Student: The target is a discoidin domain-containing protein from the Terrabacteria group.

Target sequence: MPYSTATGGTTGTCGTSNLAQGRPASASSTENSGTPAGAAFDGNTGTRWASAWSDPQWLQVDLGVSRKICRVTLQWEAAYGKAFRLEASDDMNTWTPLYSTTTGTGGTQTLNVSGTGRYVRMTGTTRGTGYGYSLFEVQVYGTP

Starting antibody Fv: VH: QITLKESGPTLVKPTQTLTLTCTFSGFSDPLSDSHVSWIRQPPGKALEWLASIGPEDWKTYNPSLKSRLTVTKDTSKNQVVLTMTNMDPVDTATYYCARLTQEKEYYWGQGTLVTVSS VL: DIQMTQSPSSLSTSVGDRVTITCRASQDIRFSLAWYQQKPGKAPKLLIYDASLLQSGVASRFSGSGSGTDFTFTISSLQPEDVATYFCQQDFNFRLTFGQGTKLEIK

Tutor: All the structures and binding effects we discuss are computed predictions, not measurements.

Student: What does the first mutation, H:P55L, do?

Tutor: Predicted affinity decreases. H:Pro55, in CDR-H2, rests against the target's Trp53, and its backbone hydrogen-bonds to Arg127. The leucine variant cannot be placed reliably, so I can only infer that proline's compact, rigid ring suits this spot. H: and L: mark the binder's heavy and light chains, target residues have no prefix, and each chain is numbered sequentially.

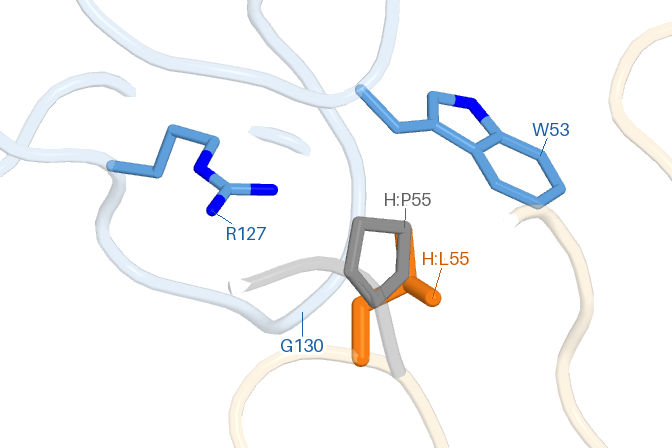
H:P55L near Trp53, Arg127 and Gly130, with the old side chain gray, the new one orange and target residues blue. Each close-up shows one of several predicted models, with close polar atoms joined by dashes; the description keeps to bonds found in a majority of the models.

Student: What about H:Q102R, in CDR-H3?

Tutor: Predicted binding is much stronger, making this the best design so far. Glutamine lies only against Trp53. Arginine keeps that contact, adds Glu31 and Ala52, and hydrogen-bonds to the Glu31 backbone, while its own backbone bonds to Asn32. Its length and hydrogen-bond donors probably let it span these target loops. The backbone of L:Asp91 also gains a bond to Tyr131.

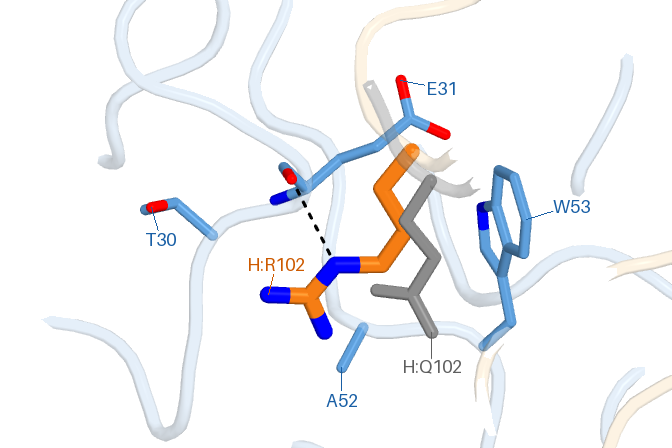
H:Q102R with the target's Thr30, Glu31, Ala52 and Trp53.

Student: Keeping that arginine, what happens with H:E103D?

Tutor: Predicted affinity is about the same, so H:Glu103 stays. Either acid only grazes Asn32, which may be why shortening it matters little. L:Phe31 picks up a contact with Phe136, without evident benefit.

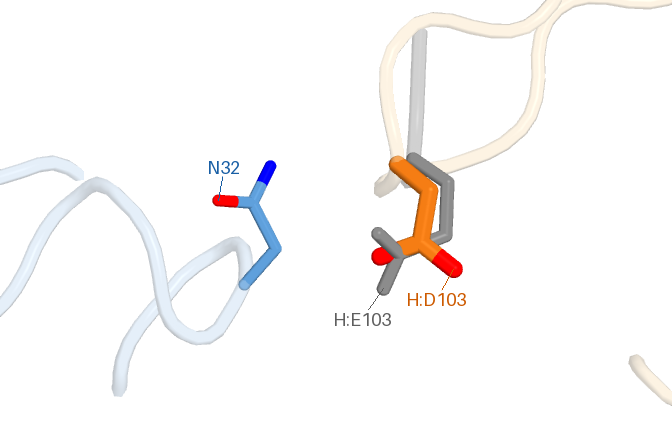
H:E103D beside the target's Asn32.

Student: And H:T101A, in the same loop?

Tutor: Predicted affinity decreases sharply. H:Thr101 only brushes Trp53, and the alanine variant has no dependable placement, so the contacts don't explain the loss. Threonine may help shape CDR-H3.

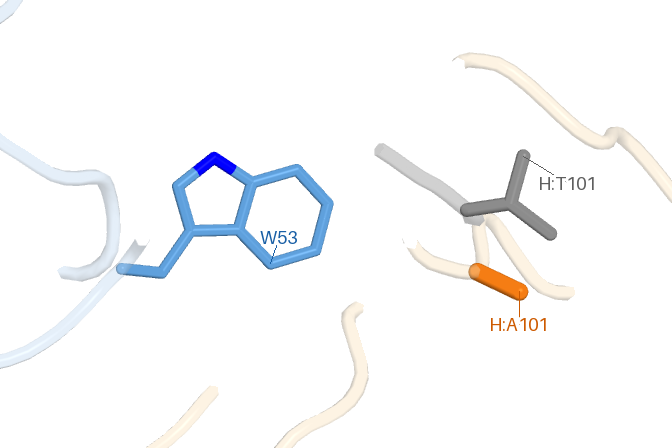
H:T101A beside the target's Trp53.

Student: How does H:P55Y fare?

Tutor: Predicted binding is much weaker. Proline's contacts with Trp53 and Arg127 give way to an uncertain arrangement. Leucine and tyrosine both add bulk and free the backbone, and either effect could be responsible.

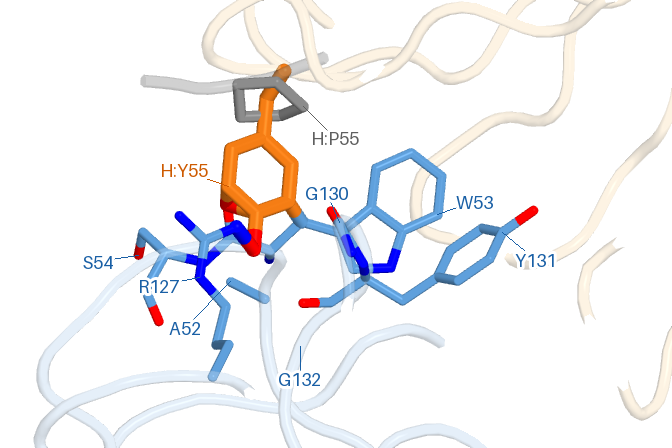
H:P55Y among target residues including Trp53, Arg127 and Tyr131.

Student: The next step pairs H:W58S with H:R102I. What follows?

Tutor: A large decrease in predicted affinity. H:Trp58, in CDR-H2, covers the stretch from Arg127 to Gly130. Serine lacks its broad face, and isoleucine cannot donate arginine's side-chain hydrogen bond. How this variant sits is unclear, and the two effects cannot be separated.

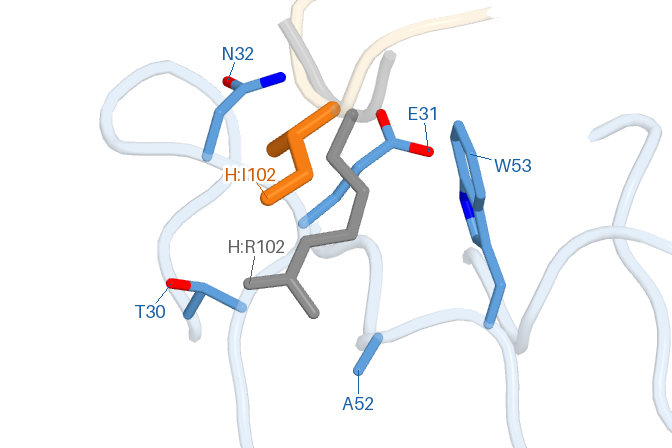
H:R102I, with the variant laid onto the earlier design's pose, near the target's Glu31, Asn32 and Trp53.

Student: What about H:R102N alone?

Tutor: Predicted binding is far weaker, and no trustworthy pose emerges. Asparagine is polar but short and neutral, so it probably cannot bridge Glu31 and Trp53 as arginine does.

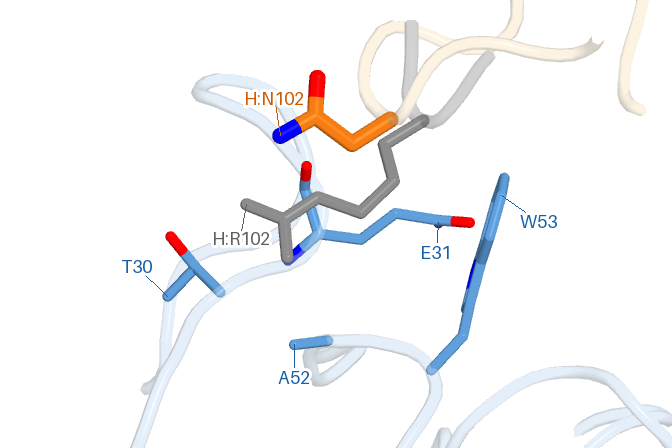
H:R102N with the target's Thr30, Glu31, Ala52 and Trp53.

Student: And H:W58S together with L:F94I?

Tutor: Predicted affinity decreases greatly. Serine just skims Gly130, giving up tryptophan's coverage of that loop, and H:Arg102 loses its bond to the Glu31 backbone. In CDR-L3, isoleucine still meets Tyr131, as phenylalanine does. That points toward the missing tryptophan, whose flat ring suits a glycine-rich surface, but no variant isolates it.

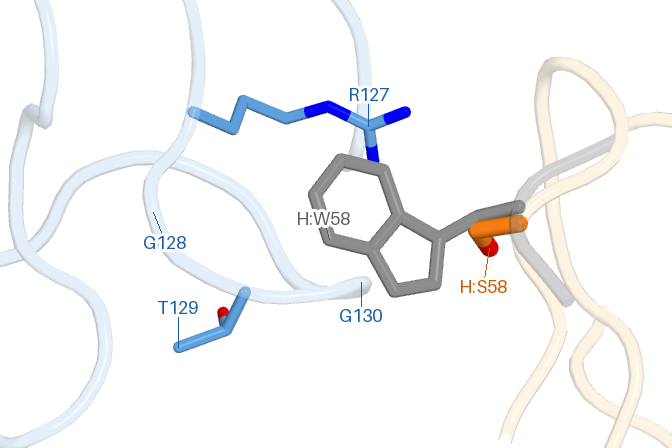
H:W58S beside the target's Arg127, Gly128, Thr129 and Gly130.

Student: What does H:E56N do?

Tutor: It makes predicted binding much weaker. H:Glu56 forms a salt bridge with Arg127, touches Ser54 and hydrogen-bonds to the Asp55 backbone. Asparagine hardly reaches Arg127, H:Pro55 loses its contacts, and H:Trp58 trades Arg127 for Tyr131. New light-chain contacts with Thr45 and Gly46 don't compensate. The glutamate seems to anchor CDR-H2, despite the like charge on Asp55.

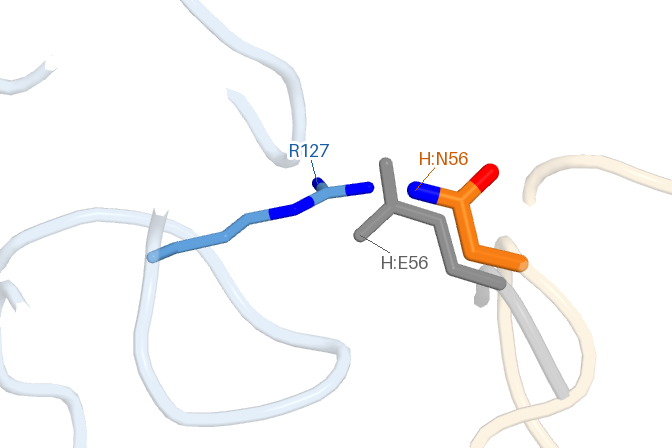
H:E56N near the target's Arg127, with the old binder laid onto the new pose.

Student: How about H:K104R with L:N93L?

Tutor: Predicted affinity increases, and both mutations join the best design so far. H:Arg104 sits near the positive Arg48, as lysine does, but adds a salt bridge with Glu31. L:Leu93 leans on Thr129, whereas asparagine has no steady contact. H:Arg102 also gains a bond to the Thr30 backbone. Either mutation, or both, could supply the gain.

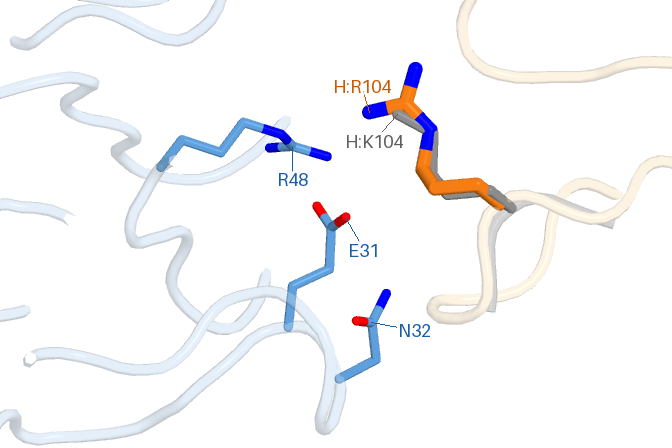
H:K104R with the target's Glu31, Asn32 and Arg48.

Student: From there, what does L:F31D do in CDR-L1?

Tutor: Predicted binding is essentially unchanged, so phenylalanine stays. Aspartate gives up the contact with Phe136, and H:His35 loses its hold on Trp53 and Gly130. Those contacts appear dispensable here.

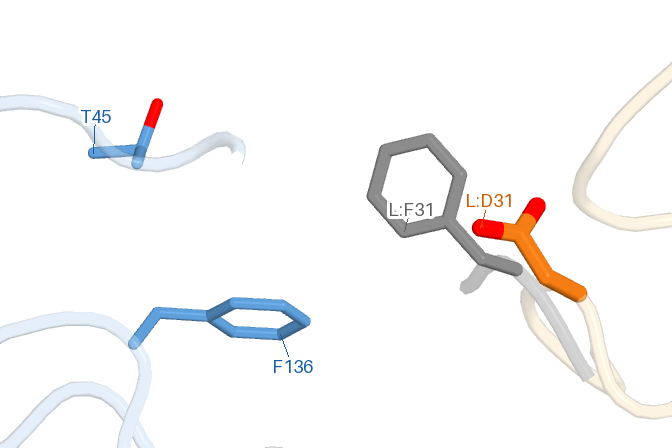
L:F31D near the target's Thr45 and Phe136.

Student: And H:S34T combined with H:R102S?

Tutor: Predicted binding is weaker. At H:34, in CDR-H1, serine and threonine alike scarcely meet Trp53. H:Ser102 keeps the backbone bond to Asn32 but loses arginine's packing and its bonds to Thr30 and Glu31. That is the likelier cause, though the pairing leaves it unproven.

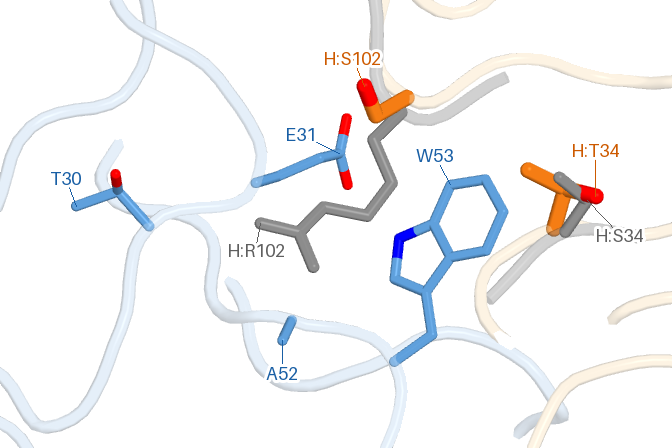
H:R102S and H:S34T with the target's Thr30, Glu31, Ala52 and Trp53.

Student: What comes of H:R102L with L:F94W?

Tutor: Predicted affinity decreases. Leucine still touches Glu31 and Trp53 and keeps the Asn32 bond, but its side chain cannot hydrogen-bond to Thr30 or Glu31. L:Trp94 rests on Thr129 instead of Gly130 and Tyr131, and L:Asp50 comes near the like-charged Glu77. Any of these could contribute.

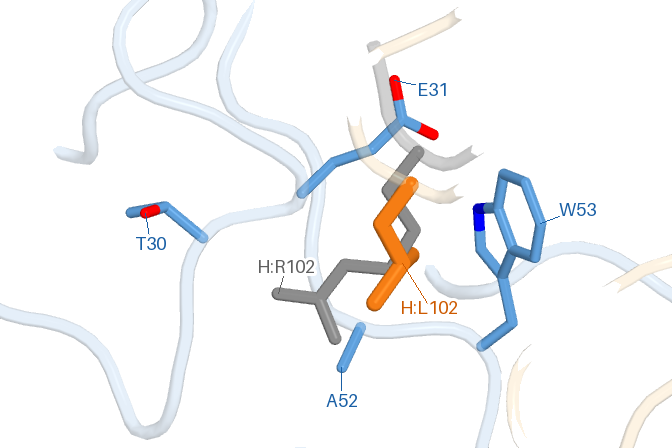
H:R102L with the target's Thr30, Glu31, Ala52 and Trp53.

Student: What about L:S32R?

Tutor: Predicted affinity increases greatly, and this becomes the best design so far. Serine makes only glancing contact with Glu77 and Ala78. Arginine lies against both, reaches Tyr131 and forms a salt bridge with Glu77. Nearby, L:Arg30 gains a bond to the Trp76 backbone, and L:Phe31 meets Arg48. Together these apparently outweigh the new charge's closeness to Arg48 and the loss of H:His35's contacts with Gly130 and Tyr131.

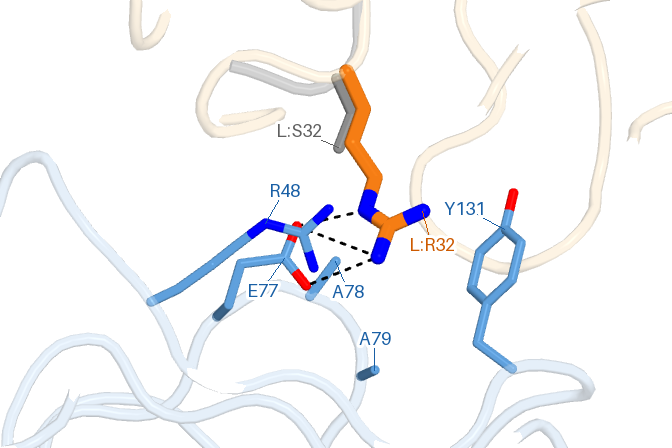
L:S32R among the target's Arg48, Glu77, Ala78, Ala79 and Tyr131.

Student: And L:F92E, in CDR-L3?

Tutor: Predicted binding is far weaker. Both side chains touch Ala78, and H:His35 and H:Leu100 even regain contacts, so the contacts alone don't explain it. Plausibly, a charged carboxylate is a poor substitute for an aromatic ring against nonpolar alanine.

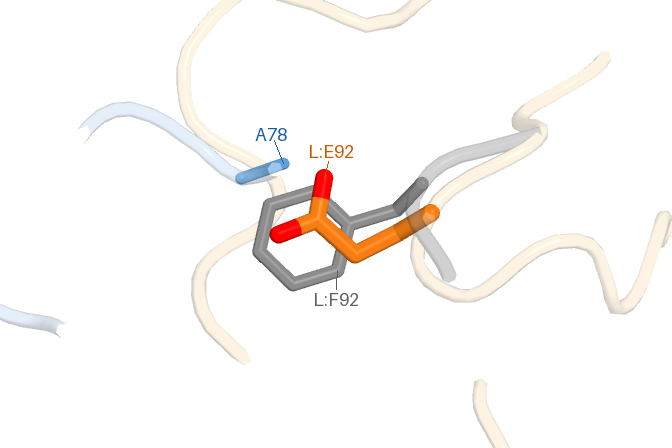
L:F92E beside the target's Ala78.

Student: Which design is best overall?

Tutor: The one carrying H:Q102R, H:K104R, L:S32R and L:N93L. Its predicted binding is much stronger than the starting design's, and its interface is modelled with confidence.

Final sequence: VH: QITLKESGPTLVKPTQTLTLTCTFSGFSDPLSDSHVSWIRQPPGKALEWLASIGPEDWKTYNPSLKSRLTVTKDTSKNQVVLTMTNMDPVDTATYYCARLTREREYYWGQGTLVTVSS VL: DIQMTQSPSSLSTSVGDRVTITCRASQDIRFRLAWYQQKPGKAPKLLIYDASLLQSGVASRFSGSGSGTDFTFTISSLQPEDVATYFCQQDFLFRLTFGQGTKLEIK

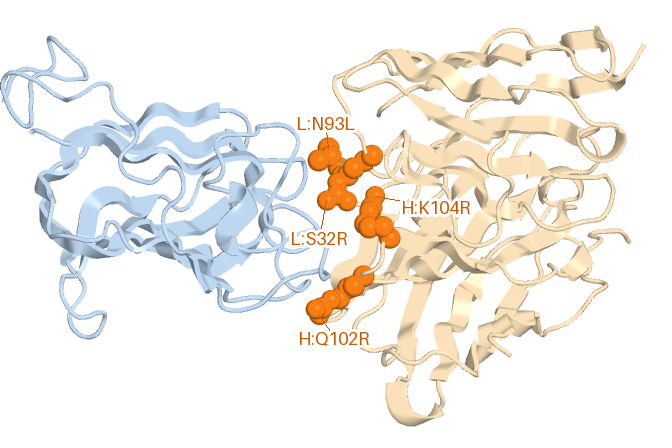
The whole final complex, with the target pale blue, the binder pale orange and side chains that differ from the start as orange spheres.

Student: So what does this target want from a binder?

Tutor: The predictions favor long, positive side chains that both pack and make polar bonds along its loops: arginine at H:102, spanning Glu31 and Trp53, and at L:32, paired with Glu77. They also favor glutamate at H:56 opposite Arg127, proline at H:55 against Trp53, phenylalanine at L:92 over Ala78, and threonine at H:101 despite its slight contact. Support for H:Trp58, L:Phe94, H:Arg104 and L:Leu93 comes only from paired mutations.

They disfavor shorter residues at H:102, bulky ones at H:55, alanine at H:101, asparagine in place of the acid at H:56, and glutamate at L:92. A nearby like charge can be tolerated when the same side chain also packs and forms a salt bridge.